Side-chain replacements in an antibody against a GIY-YIG domain protein

A tryptophan presents its broad indole ring from a loop of the target, a bacterial GIY-YIG domain-containing protein. The binder, an antibody Fv, covers this loop and a nearby strand bearing a lysine and a leucine. All structures and outcomes here are computed rather than measured, with each effect judged by comparing predicted interfaces.

Target sequence: MAKRNIYKYDFKLGNKILHSGITNDMERREKEHQIGWPSGHIVQVGNRTTRKAAEDWEDSKHKTITPKQK

Starting antibody: VH: EVQLVQSGAEVKKPGESLKISCKGSGYTFSLGFTGWVRQMPGKGLEWMGDILPEYSRIYYSEKFKVQVTISADKSISTAYLQWSSLKASDTAMYYCARDAGPYKVGLYYWGQGTLVTVSS VL: DIVMTQTPLSLSVTPGQPASISCRSSQSLLISDGINYLHWYLQKPGQSPQLLIYEASNRAEGVPDRFSGSGSGTDFTLKISRVEAEDVGVYYCMQSIGTTYTFGQGTKVEIK

Backbone model:
């Protein structure tokens, strides 16, 4: 059975989501994001899950916008 | 000093494409949202969407999300607003605006505006 | 979308008299951090909008103390204690509580 040890999370400033990601260590990941946004905070989304399920969720949350013309 | 400098006025015909720009200085561009606001002639302000370049996070107002594309180029501290096919109803003043850096969300600093005129 | 409703939409004021503008949101703009995500802007004739009040009650840098904001949750008020000629223009409230923002319709303030 695949381990359920991955957190899904939103990183927020106030209520605005700056980033959605996955991690196995919420506290460390929050500190990493706070280098850029000291007032930001991490909020867990749902329960821990498998890496595969977390990656699928993460892909669904990330909209990659390729710059068209620069 | 925080500055947002927008590209110049545009006169276009319906069906043409257009990409306007907003260049920021005096702050860390990638660590703040830069947004776009439309003001049609004689009308109020309408928030269109914004971008956070560091995470490539883009939000659109539901009204605008299929009408325009918001993008940014971190290497030159510039945000863009783009139409693939302009309509006469796109005639408006377009402002860019940004948050107060890494601490607060909102529209704290504003560009000078870009007038877009679309007429046949 | 959160609907922001301003009243009045137009206000004609004798110089030196007070003015008061109301902004009501369709949802509370206060969350557990104790902050109301409501801001006020002034657009003077021919100019870009400028921030007046952030987070309901804080004056932006350089804004005179005759401007004050109050309210919480869904009901907010901008007051100008003594209107001056330079205060003419259109005032907007805006919410930034969620991922998408919305402005009120604007209130045109002019001197009579």

Numbering runs sequentially along each chain. At the start, all three heavy-chain binding loops (CDRs) touch target Trp37, while both chains meet at target Lys16. Each design alters the current lead, initially this starting antibody.

The first replacement, heavy-chain Lys104Asn in CDR-H3, is predicted to impair binding. The lysine only grazes target Leu13, yet the asparagine variant cannot be placed confidently on the target. So slight a contact does not explain the loss.

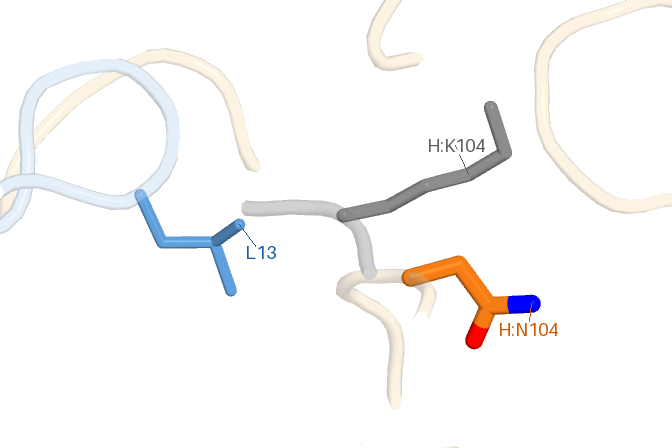
Heavy-chain Lys104Asn beside target Leu13, with the old side chain gray, the new one orange and the target blue. Only one of the repeated predictions is pictured each time, with dashes for its possible hydrogen bonds; the description keeps to bonds found in a majority of the models.

With light-chain Ile31Asp in CDR-L1, predicted affinity falls. Isoleucine rests against target Gly14 and Asn15, whereas aspartate yields no reliable complex. A carboxylate may be costly to strip of water against this loop.

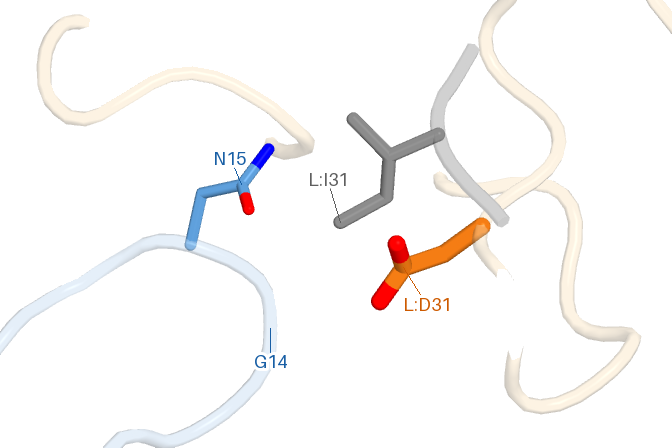
Light-chain Ile31Asp beside target Gly14 and Asn15.

Heavy-chain Asp50Gly in CDR-H2 is predicted to bind worse. Aspartate forms a salt bridge with target Lys16, and with glycine the binding arrangement is uncertain. The lysine probably needs the countercharge, which glycine cannot supply.

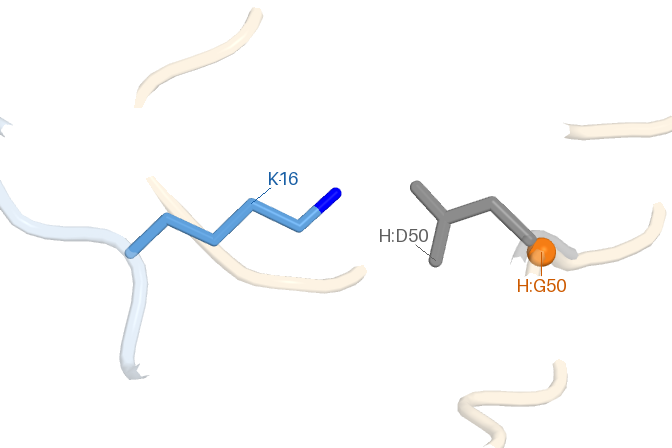
Heavy-chain Asp50Gly, laid onto the earlier design's pose, with target Lys16.

Heavy-chain Tyr103Met in CDR-H3 lowers predicted affinity. Tyrosine lies against target Pro38, while the methionine variant has no dependable placement. Aromatic faces pair well with proline rings, and a flexible chain may be a poor substitute.

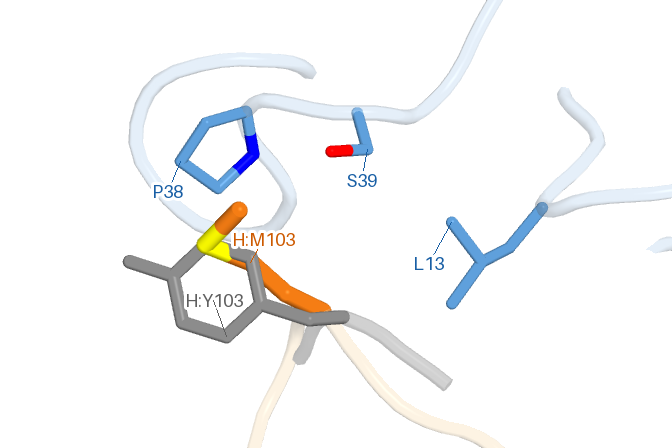
Heavy-chain Tyr103Met with target Leu13, Pro38 and Ser39.

Heavy-chain Tyr55Phe in CDR-H2 is predicted to improve binding greatly. Both rings nestle among target Leu18, His19, His33 and Trp37. The tyrosine's hydrogen bond to target His33 disappears, as does the contact between light-chain Tyr37 and target Gly14. Plausibly, burying the hydroxyl costs more than its hydrogen bond repays. This design becomes the current lead.

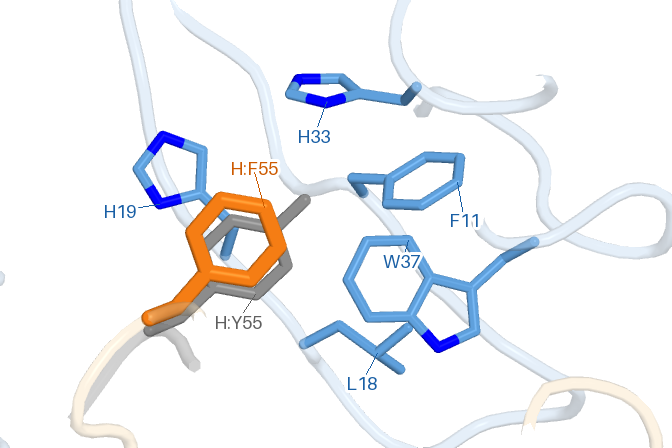
Heavy-chain Tyr55Phe among target Phe11, Leu18, His19, His33 and Trp37.

At the same position, heavy-chain Phe55Gln makes predicted affinity fall steeply. The ring that meets target Leu18, His19, His33 and Trp37 is gone, and no trustworthy complex emerges. A flexible, polar amide seems ill suited to this pocket.

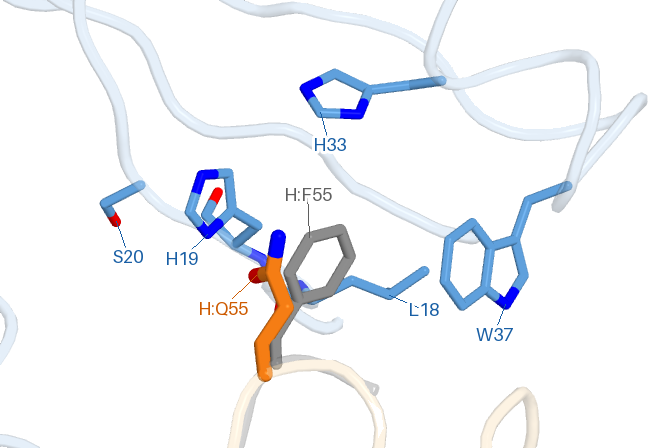
Heavy-chain Phe55Gln, laid onto the earlier design's pose, with target Leu18, His19, His33 and Trp37.

Heavy-chain Arg57Ser in CDR-H2 leaves predicted affinity about the same. Arginine hydrogen-bonds to target Ser20 and touches target Ile65. Serine instead bonds to the backbone of target Leu18, and light-chain Thr99 gains a backbone hydrogen bond to target Lys16. The exchanges may cancel out, and the current lead keeps arginine.

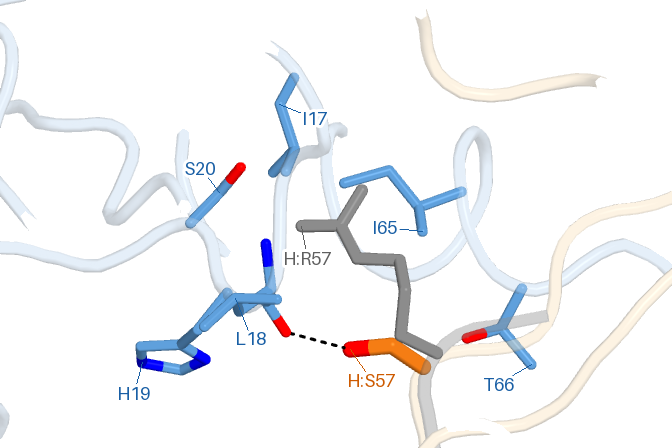
Heavy-chain Arg57Ser with target Leu18, Ser20 and Ile65.

Heavy-chain Glu54Tyr, also in CDR-H2, is predicted to bind better. Both side chains lean on target Trp37, but an aromatic ring probably complements the indole better than a charged group does. The current lead now carries heavy-chain Glu54Tyr/Tyr55Phe.

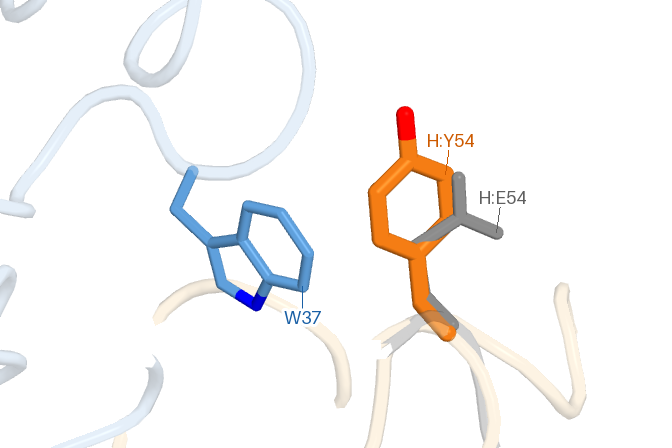
Heavy-chain Glu54Tyr beside target Trp37.

Heavy-chain Phe33Pro in CDR-H1 is predicted to impair binding severely. Phenylalanine covers target Lys16 and Leu18, while the proline variant finds no well-defined position. Proline removes that broad surface and restricts the backbone, and either change could be responsible.

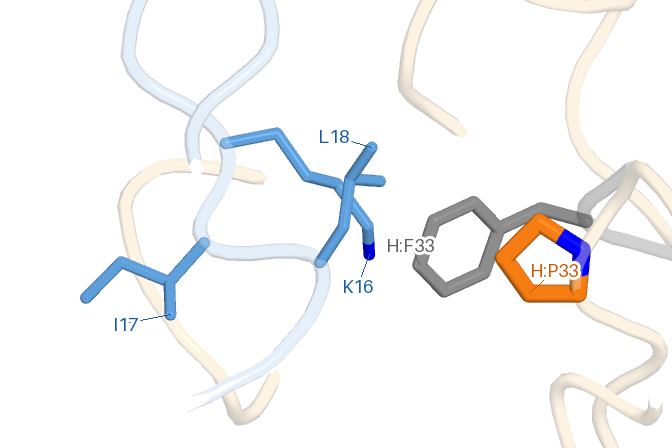
Heavy-chain Phe33Pro with target Lys16, Ile17 and Leu18.

With heavy-chain Leu31Ile in CDR-H1, predicted binding is essentially unchanged. Each isomer touches target Trp37 and makes a backbone hydrogen bond to it, so the side chain's branching appears to matter little. Leucine stays in the current lead.

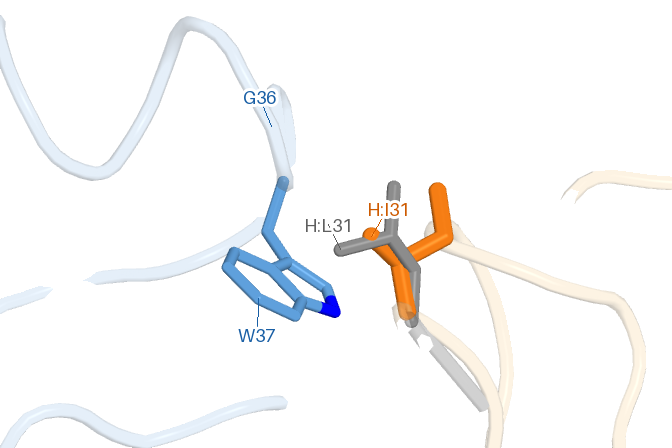
Heavy-chain Leu31Ile beside target Gly36 and Trp37.

Light-chain Tyr37Phe in CDR-L1 is predicted to bind far worse. In the current lead this tyrosine again rests on target Gly14, but with phenylalanine the complex is uncertain. The hydroxyl shows no hydrogen bond to the target, so the contacts leave this large effect unexplained.

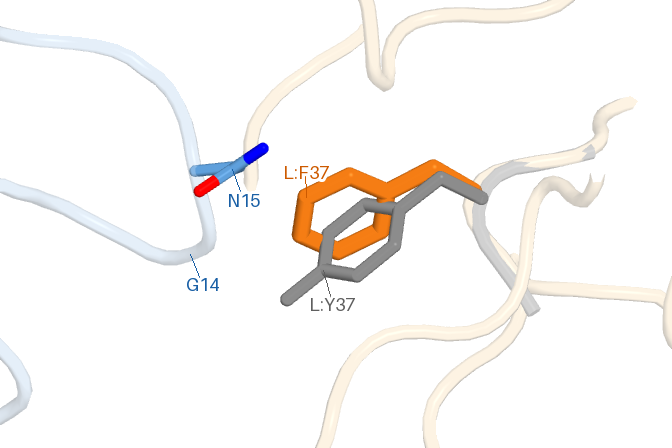
Light-chain Tyr37Phe, laid onto the earlier design's pose, with target Gly14 and Asn15.

With heavy-chain Arg57Phe, predicted affinity falls sharply. Arginine reaches target Ser20 and Ile65, whereas the phenylalanine variant cannot be positioned reliably. Since serine is tolerated, lost charge is an unlikely cause. More probably, a rigid ring unable to hydrogen-bond fits badly here.

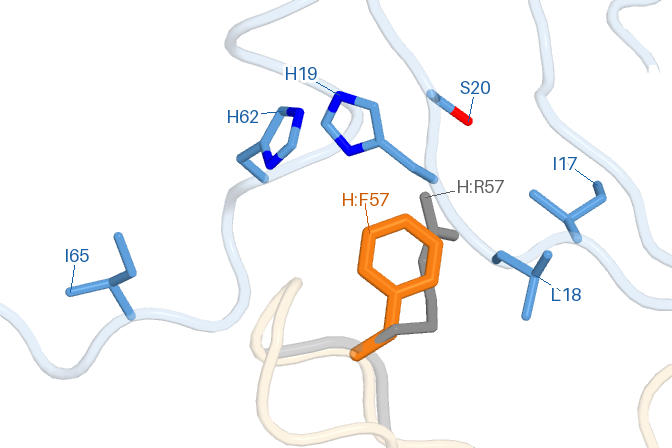
Heavy-chain Arg57Phe with target Leu18, Ser20, His62 and Ile65.

Heavy-chain Pro102Asp in CDR-H3 is predicted to impair binding. Proline touches target Trp37 and Pro38, and aspartate keeps only the latter contact. Heavy-chain Tyr103 now reaches target Ser39, apparently too little to offset the lost nonpolar contact with the indole.

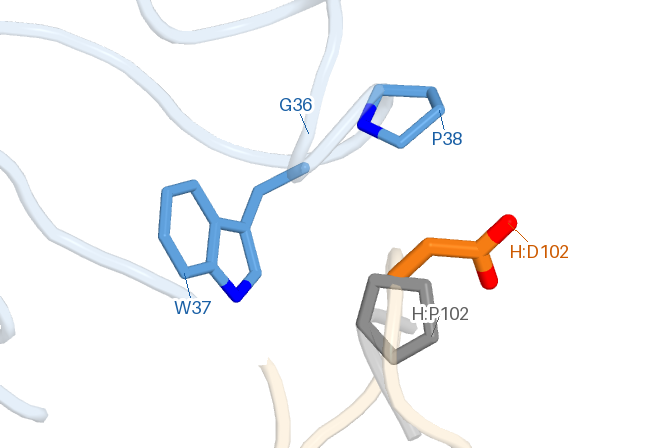
Heavy-chain Pro102Asp beside target Gly36, Trp37 and Pro38.

Light-chain Tyr101Asp in CDR-L3 brings a large fall in predicted affinity. Tyrosine both lies along target Lys16 and hydrogen-bonds to it, while aspartate hardly reaches it. Heavy-chain Val105 also loses contact with target Leu13 and Lys16, and heavy-chain Arg57 loses its bond to target Ser20. A complementary charge seems no substitute for the ring's reach and surface.

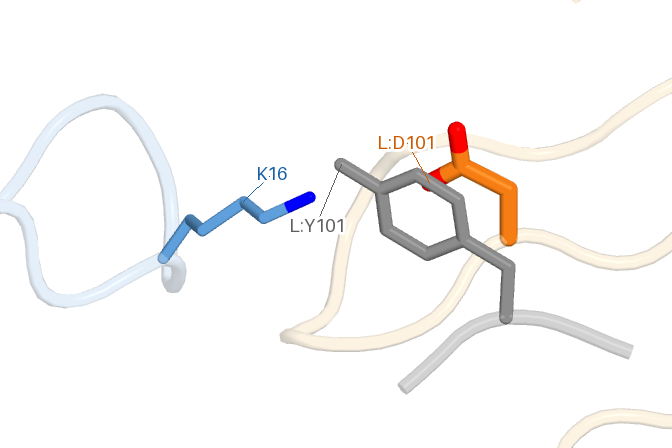
Light-chain Tyr101Asp beside target Lys16.

With light-chain Thr99Asn in CDR-L3, predicted affinity rises. Threonine only brushes target Lys16. Asparagine makes a backbone hydrogen bond to that residue and also bonds to the backbone of target Ile17, probably securing the loop against the strand. This replacement joins the current lead.

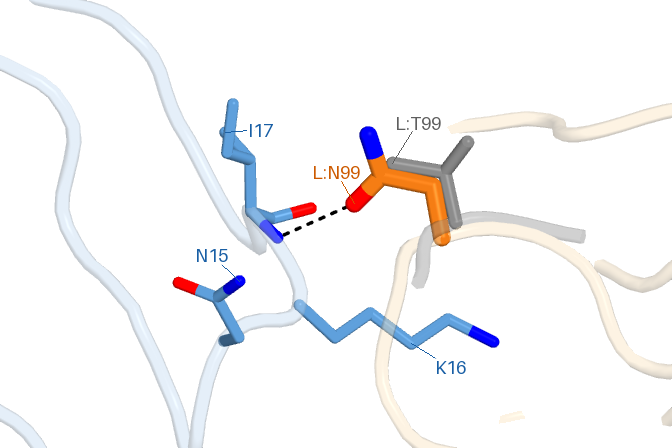
Light-chain Thr99Asn with target Asn15, Lys16 and Ile17.

Heavy-chain Phe55Glu is predicted to bind worse. Glutamate touches and hydrogen-bonds to target His19 but gives up the ring's contacts with target Leu18, His33 and Trp37. Heavy-chain Arg57 gains contact with target Ile17 and a bond to the backbone of target Leu18, which apparently cannot make up for an underfilled pocket.

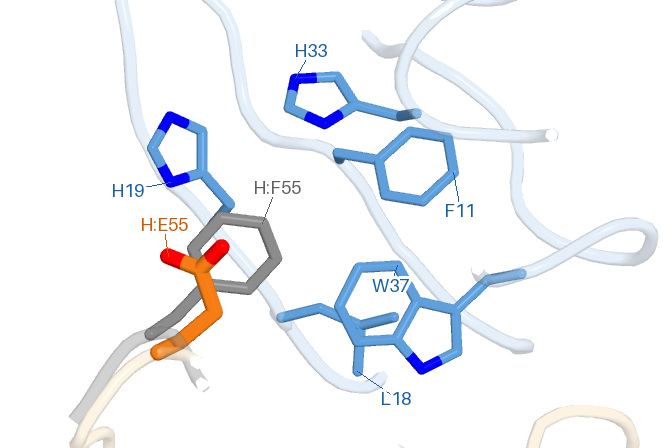
Heavy-chain Phe55Glu among target Phe11, Leu18, His19, His33 and Trp37.

Heavy-chain Phe55Gln, now made on the updated lead, is again predicted to impair binding greatly. A hydrogen bond to target His19 replaces all of the ring's packing, and heavy-chain Arg57 picks up target Ile17. Glutamate's milder penalty may reflect the packing it retains against that histidine.

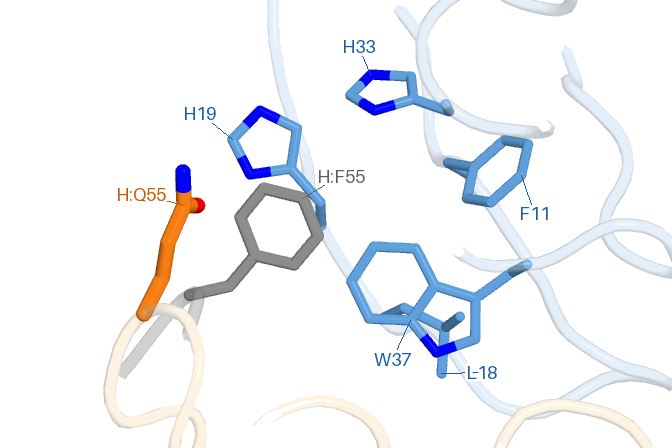
Heavy-chain Phe55Gln among target Phe11, Leu18, His19, His33 and Trp37.

The best design overall combines heavy-chain Glu54Tyr/Tyr55Phe with light-chain Thr99Asn. It is predicted to bind far better than the starting antibody, and its interface is modelled with confidence.

Final antibody: VH: EVQLVQSGAEVKKPGESLKISCKGSGYTFSLGFTGWVRQMPGKGLEWMGDILPYFSRIYYSEKFKVQVTISADKSISTAYLQWSSLKASDTAMYYCARDAGPYKVGLYYWGQGTLVTVSS VL: DIVMTQTPLSLSVTPGQPASISCRSSQSLLISDGINYLHWYLQKPGQSPQLLIYEASNRAEGVPDRFSGSGSGTDFTLKISRVEAEDVGVYYCMQSIGNTYTFGQGTKVEIK

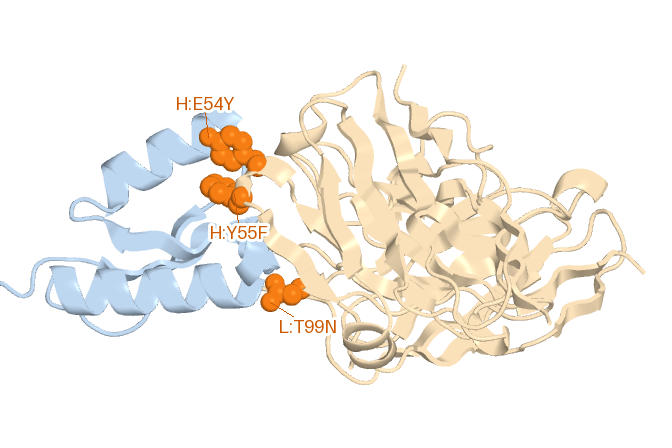
The whole final complex, with the target pale blue, the binder pale orange and side chains that differ from the start as orange spheres.

Against this target, the predictions favor aromatic and nonpolar surfaces around target Trp37, Pro38 and Leu18. On the heavy chain, that means phenylalanine at 55 and 33, tyrosine at 54 and 103, proline at 102, and either leucine or isoleucine at 31. Along the target strand, they favor well-placed polar partners: heavy-chain Asp50 and light-chain Tyr101 for target Lys16, light-chain Asn99 for the adjoining backbone, and a hydrogen-bonding residue such as arginine or serine at heavy-chain 57. Light-chain Ile31 and Tyr37 are best kept beside target Gly14, and heavy-chain Lys104 is preferred to asparagine despite its slight contact.

The predictions argue against trading close packing for carboxylates or amides, removing the salt bridge, or putting proline at heavy-chain 33 or phenylalanine at heavy-chain 57. Each tyrosine hydroxyl needs its own judgment, since removing it is predicted to help greatly at heavy-chain 55 and to hurt greatly at light-chain 37.